Reading a minibinder's interface with a DUF4375 protein

The surface this binder covers lies on a DUF4375 domain-containing protein from Planctomycetaceae. It is made of helices and neighbouring loops, and mixes acidic side chains with nonpolar ones. The binder is a 63-residue miniprotein that meets it mainly through its strands.

Target sequence: MSERLEEKTNPLMEAVTSDARWELEDELLVQVLGFTLYGYAFGVGRVIFLMDVEDINASVAGQLAALGVGPKYAQGLVEAAFECFMNEEDQSVHSQLVNIGHSHIASEDLSECVESIFKNTETLREHME

Starting binder sequence: MKTRTVIYGAKFEQGGRTIYSLFTIDVDEDFDDEEVEEEARRVIEKFAESNGRKLKKIKRLKN

Computed backbone of the complex, before any changes:
């Protein structure tokens, strides 16, 4: 386990999962969190701690699984998020969420990142209405 | 042979609950928009059937 990475990601995860809007059964919210978390963790892990991608991916998958989602589901989310970095021209929803998370790696206060997770979930839900 | 990736949102119902989810769909690179929609519906409908969900709506998500 990468303890240094998790010292950075734990405050984000705790803030999201302790928010009154959090619901594990909200599949879309879990997906939005997963992609946003991945972008944040990838940036912190690669840019700040110079970690191998495999270790970052394992850590994020473990953190998602610890929420109570299935380990296979968590691994699938991480794989999809990683693929966003393989296609730099990708303007998909997944890529946008990853980029939002990545944009916060130097932030001292993650409250904007937390708020974006909930607001983006609502925006996506409204598009599917 | 060559594919491209599109993302769809889907709205389901299961046991009185509404479930929203995102799907990554690989389609033939040469599919037009109607063919993309048909393939996405096929994939997501099959997922819904396998998971005991009723598919209510799909929507292609663009940036």
């Amino acid at each position: 386990m990468s303890e240094r990475l998790e010292e950075k990601t734990n405050p984000l995860m705790e803030a999201v999962t302790s928010d009154a809007r959090w619901e594990l059964e909200d599949e879309l919210l879990v997906q939005v969190l997963g992609f946003t978390l991945y972008g944040y963790a990838f940036g912190v892990g690669r840019v700040i701690f110079l970690m191998d991608v495999e270790d970052i991916n394992a850590s994020v998958a473990g953190q998602l699984a610890a929420l109570g989602v299935g380990p296979k589901y968590a691994q699938g989310l991480v794989e999809a998020a990683f693929e966003c970095f393989m296609n730099e021209e990708d303007q998909s929803v997944h890529s946008q969420l990853v980029n939002i998370g990545h944009s916060h790696i130097a932030s001292e206060d993650l409250s904007e990142c937390v708020e974006s997770i909930f607001k983006n979930t609502e925006t996506l839900r409204e598009h599917m209405e | 042979m060559k594919t491209r990736t599109v993302i769809y949102g889907a709205k389901f119902e299961q046991g009185g609950r509404t479930i929203y989810s995102l799907f990554t769909i690989d389609v033939d690179e040469d599919f037009d928009d109607e063919e993309v929609e048909e393939e996405a519906r096929r994939v997501i409908e099959k997922f819904a059937e396998s998971n005991g969900r009723k598919l209510k709506k799909i929507k292609r998500l663009k940036n």

All structures and binding effects here are model predictions, and experiments might show something different. Each candidate makes one replacement in the running best, initially the starting binder, and is compared with it.

Binder Arg17, in the second strand, hydrogen-bonds to the backbone of target Glu25. True or false: changing Arg17 to Tyr would outperform the running best.

Prediction: false, it would underperform. Tyrosine finds no lasting contact with the target. Arginine's reach and positive charge probably suit this acidic loop better.

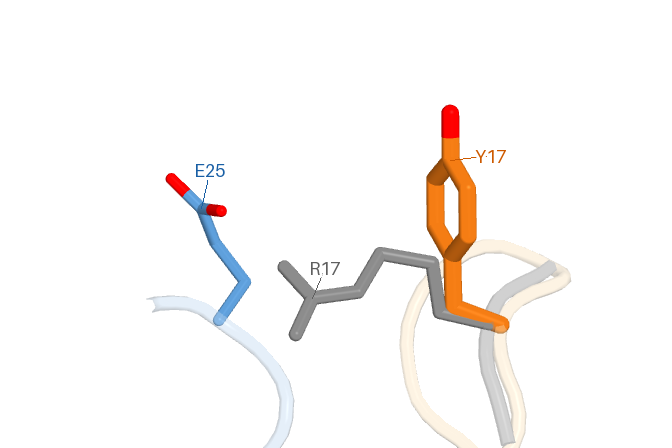
Arg17 to Tyr beside target Glu25, with the old side chain gray, the new one orange and the target blue. These views use one predicted model apiece and draw its polar contacts as dashes; the description keeps to bonds found in a majority of the models.

Binder Ile19, in the same strand, rests against target Glu27. How does Ile19 to Pro alter recognition of the target?

Prediction: recognition worsens sharply. No reliable bound arrangement emerges. Proline lacks a backbone amide hydrogen and restricts the chain's shape, so it may distort this binding strand.

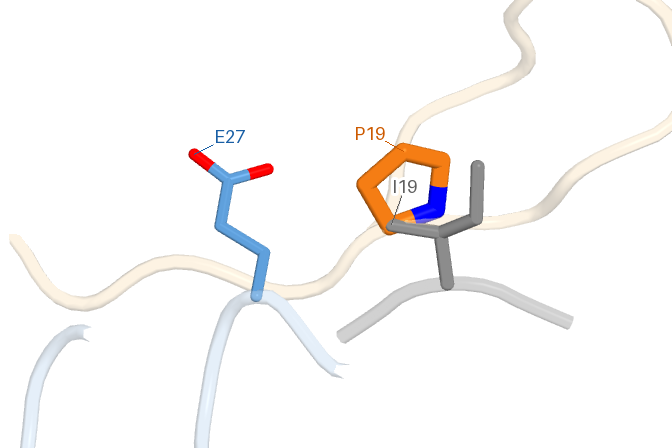
Ile19 to Pro, shown with target Glu27.

Binder Lys62, in the terminal loop, only grazes target Val93. Is Lys62 to Val a help, a hindrance, or neither?

Prediction: neither, really. Valine makes no steady contact, and binder Lys59 stops leaning on target His127. Apparently neither touch contributes much.

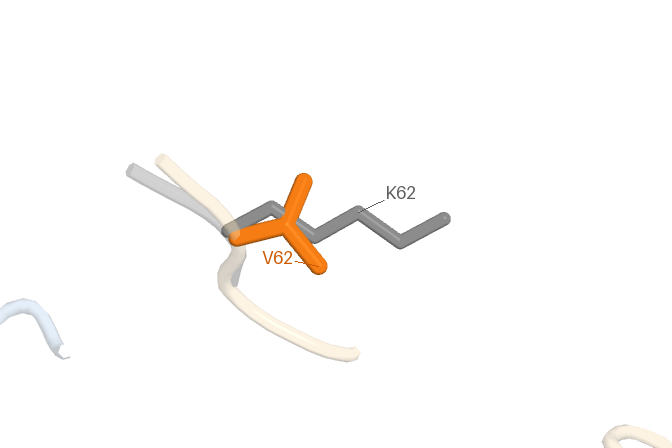
Lys62 to Val, with no target residue near enough to draw.

Binder Leu22, in the second strand, nestles against target Leu28, Gln31 and Met128, and its backbone hydrogen-bonds to Gln31. What affinity change is expected for Leu22 to Phe?

Prediction: a large decrease. The complex can no longer be modelled with confidence. Phenylalanine is also nonpolar, so the likely trouble is fitting a broad, rigid ring into a space that suits leucine.

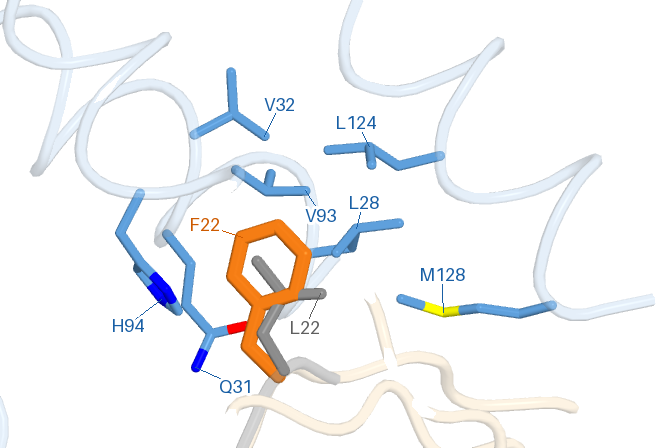
Leu22 to Phe among target Leu28, Gln31, Val32, Val93, His94, Leu124 and Met128.

Binder Ala10, in the first strand, just brushes target Met128. How does binding shift, if at all, with Ala10 to Thr?

Prediction: it doesn't shift appreciably. Threonine brushes Met128 just as lightly, while binder Lys59 loses its hydrogen bond to the backbone of target His127. The added bulk seems to find little use.

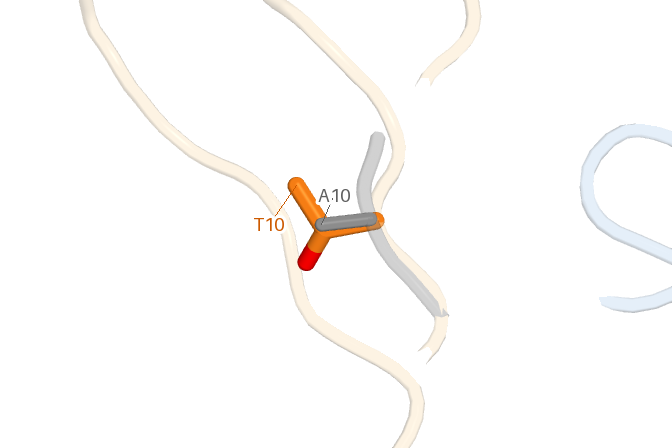
Ala10 to Thr, with no target residue within drawing range.

Binder Leu22 still sits against target Leu28, Gln31 and Met128. True or false: changing Leu22 to Asp would outperform the running best.

Prediction: false, it would fall far short. The binder has no dependable placement. Aspartate branches much as leucine does, but burying its charge among nonpolar side chains is probably costly.

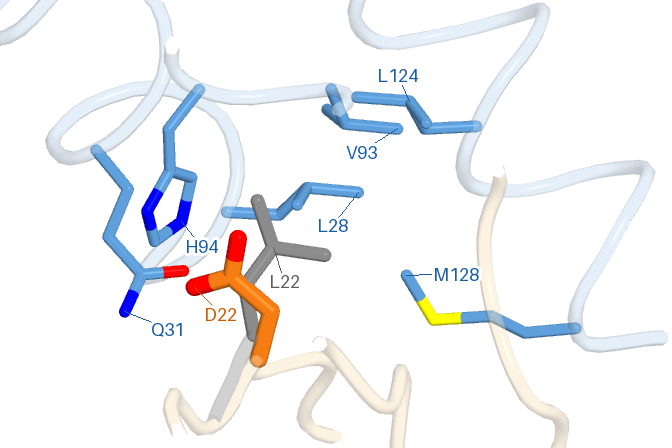
Leu22 to Asp, laid onto the earlier design's pose, with target Leu28, Gln31, Val93, His94, Leu124 and Met128.

Binder Tyr20, in the second strand, lies against target Leu28, Arg125, Met128 and Glu129. It hydrogen-bonds to Glu129 and, backbone to backbone, to Leu28. How does Tyr20 to Trp alter recognition?

Prediction: recognition worsens. Tryptophan keeps the same neighbours and the backbone bond, but loses the bond to Glu129. Binder Lys57 also trades its packing on Met128 for a hydrogen bond to that residue's backbone. Tyrosine's hydroxyl plausibly supplies something a larger ring cannot.

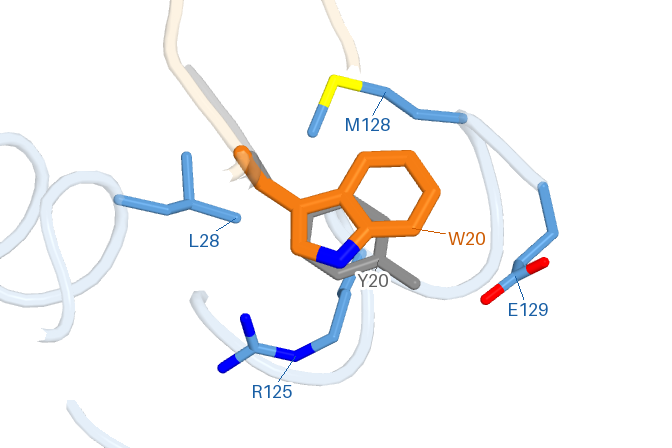
Tyr20 to Trp, with target Leu28, Arg125, Met128 and Glu129.

Consider again binder Leu22, tucked against target Leu28, Gln31 and Met128. Is Leu22 to Glu a help, a hindrance, or neither?

Prediction: a severe hindrance. Again there is no trustworthy bound structure, so extra length does not rescue an acidic side chain. Together with phenylalanine and aspartate, this suggests a site that demands both nonpolar character and the right shape.

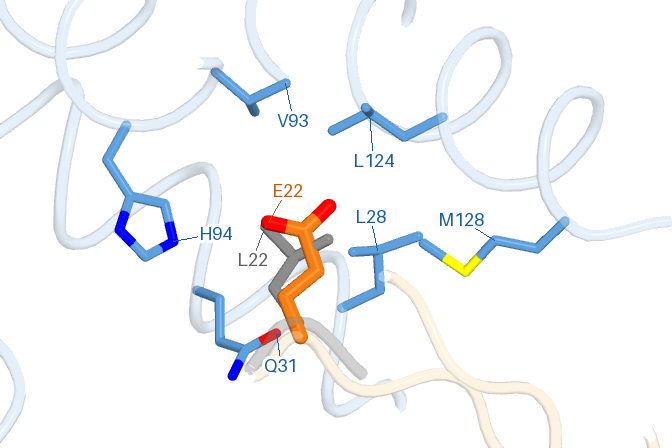
Leu22 to Glu, superposed on the earlier design's pose, with target Leu28, Gln31, Val93, His94, Leu124 and Met128.

Binder Leu61, in the terminal loop, touches target Val93. What affinity change is expected for Leu61 to Gln?

Prediction: none to speak of. Glutamine still touches Val93, and binder Ile7 now does too. This modest contact apparently does not require leucine.

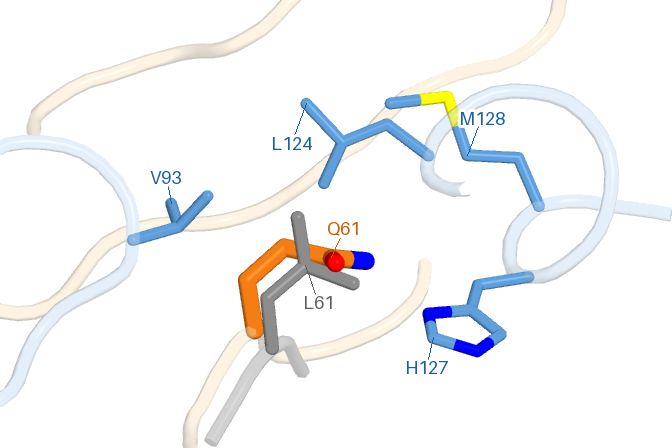
Leu61 to Gln near target Val93, Leu124, His127 and Met128.

Binder Lys59, in the third strand, leans on target His127 and hydrogen-bonds to its backbone. How does binding shift, if at all, with Lys59 to Val?

Prediction: it shifts upward, and this candidate becomes the running best. Valine gives up His127 and settles against target Met128. A compact nonpolar group may suit methionine, and valine's preference for strands may also steady the binder.

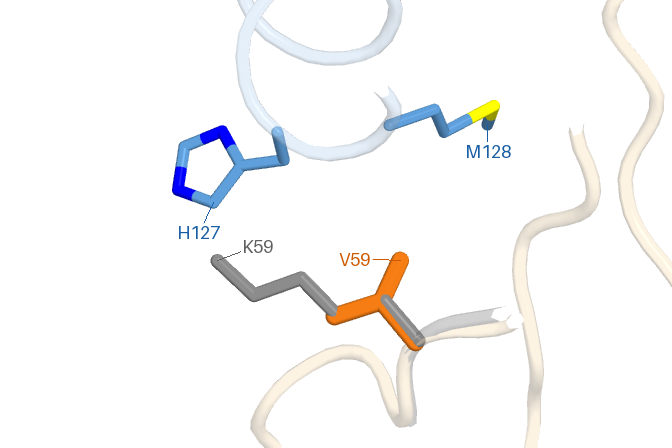
Lys59 to Val, with target His127 and Met128.

Binder Ser21, in the second strand, hydrogen-bonds to target Glu27 and Gln31 and sits snugly against Glu27. True or false: changing Ser21 to Ile would outperform the running best, which now carries Val59.

Prediction: false, it would underperform. Isoleucine still touches Glu27 but forms neither hydrogen bond, probably leaving these polar partners less well satisfied.

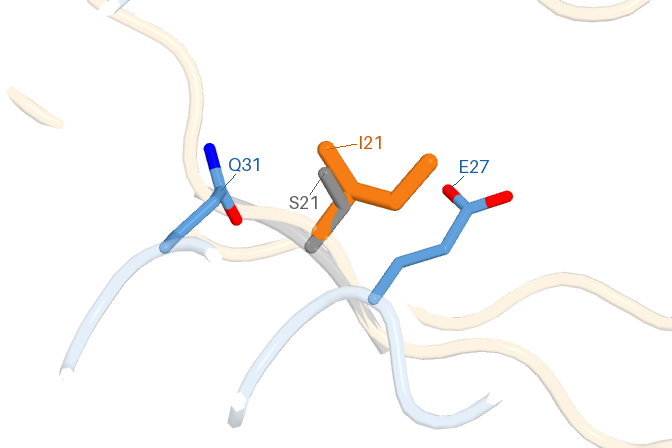
Ser21 to Ile, with target Glu27 and Gln31.

Binder Ile19 still rests on target Glu27. How does Ile19 to His alter recognition?

Prediction: recognition is essentially unchanged. Histidine only skims target Glu25 and Glu27. Binder Ser21 loses its hold on Glu27, while binder Arg17 gains a salt bridge to target Glu23. These changes may offset each other, and the tie suggests that proline's problem lay in the backbone.

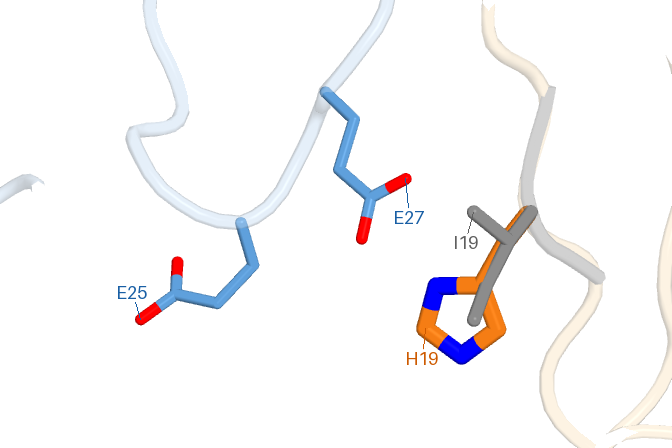
Ile19 to His, with target Glu25 and Glu27.

In the running best, binder Leu61 still touches target Val93. Is Leu61 to Phe a help, a hindrance, or neither?

Prediction: a help, and this candidate becomes the running best. The ring keeps Val93 and reaches target Leu124, His127 and Met128, although binder Val59 loses its contact with Met128. Phenylalanine seems to cover a largely nonpolar patch that leucine and glutamine leave mostly unused.

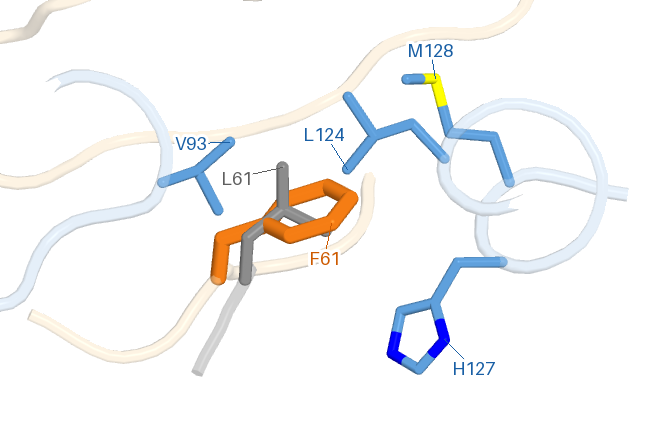
Leu61 to Phe among target Val93, Leu124, His127 and Met128.

Binder Val43, in the helix, has no regular contact with the target. What affinity change is expected for Val43 to Ala, made alongside Val59 and Phe61?

Prediction: none to speak of. Alanine also stays clear of the target, and the fold appears to tolerate the smaller side chain.

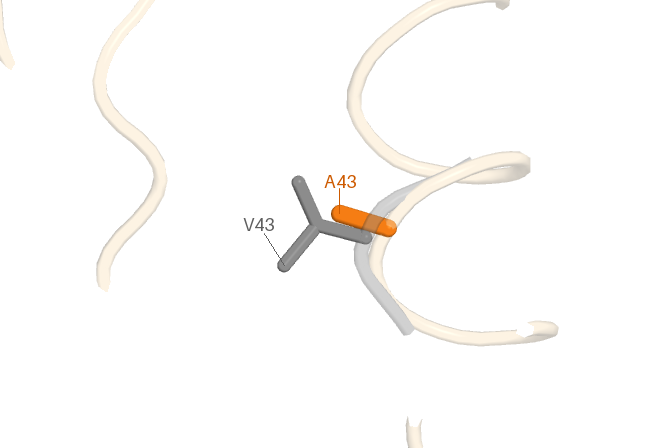
Val43 to Ala, with no target residue close enough to show.

Binder Lys56, in the third strand, holds no steady contact with the target. How does binding shift, if at all, with Lys56 to Ile?

Prediction: it stays about level. Isoleucine finds no partner either, so the added nonpolar surface presumably has nothing on the target to cover.

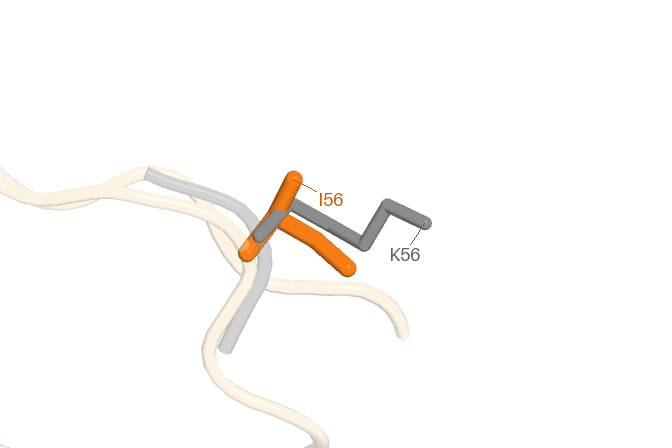
Lys56 to Ile, with no target residue nearby to draw.

Binder Glu35, in the helix, makes no persistent target contact. True or false: changing Glu35 to Gln would outperform the running best.

Prediction: false, the two would roughly tie. Glutamine likewise stays off the interface, so this charge seems to matter little.

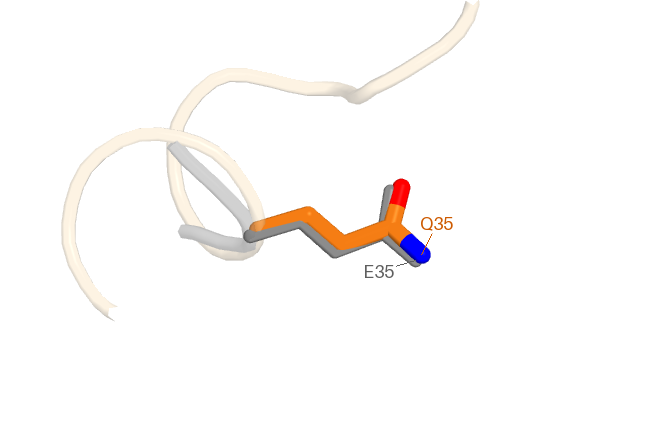
Glu35 to Gln, with no target residue in drawing range.

The overall best carries Lys59 to Val and Leu61 to Phe. It is predicted to bind far better than the starting binder, with a confidently modelled interface.

Final binder sequence: MKTRTVIYGAKFEQGGRTIYSLFTIDVDEDFDDEEVEEEARRVIEKFAESNGRKLKKIVRFKN

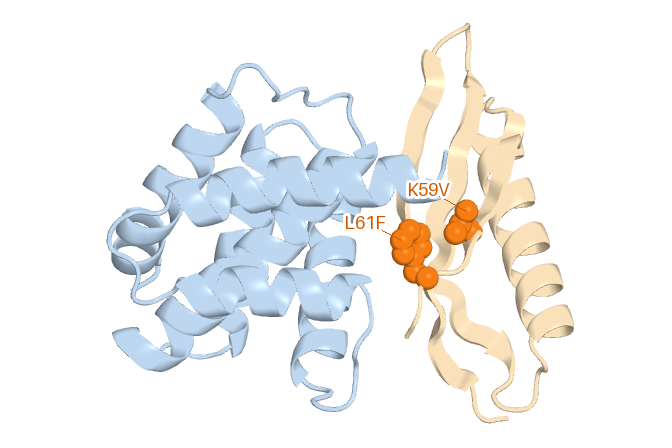
The whole final complex, with the target pale blue, the binder pale orange and the side chains that differ from the start as orange spheres.

For this target, the predictions favor a binder whose second strand carries the core of the interface. That means Tyr20 for both packing and a hydrogen bond to target Glu129, a small polar Ser21 for target Glu27 and Gln31, and Leu22 fitted against target Leu28 and Met128. Toward the binder's end, they favor valine over lysine at 59 and an aromatic ring at 61 spanning target Val93, Leu124, His127 and Met128.

Arginine is preferred to tyrosine at binder position 17, although its contact does not persist in the final model. Binder Ile7 on target Ser92 and His94, Lys11 and Lys57 at target Glu129, and Arg53 at target Glu27 complete the interface, but their importance is untested.

The predictions argue against proline at binder position 19, tryptophan at 20, a bulky nonpolar group at 21, and an acid or a phenylalanine ring at 22. Replacements at positions with little or no target contact leave predicted binding about where it was.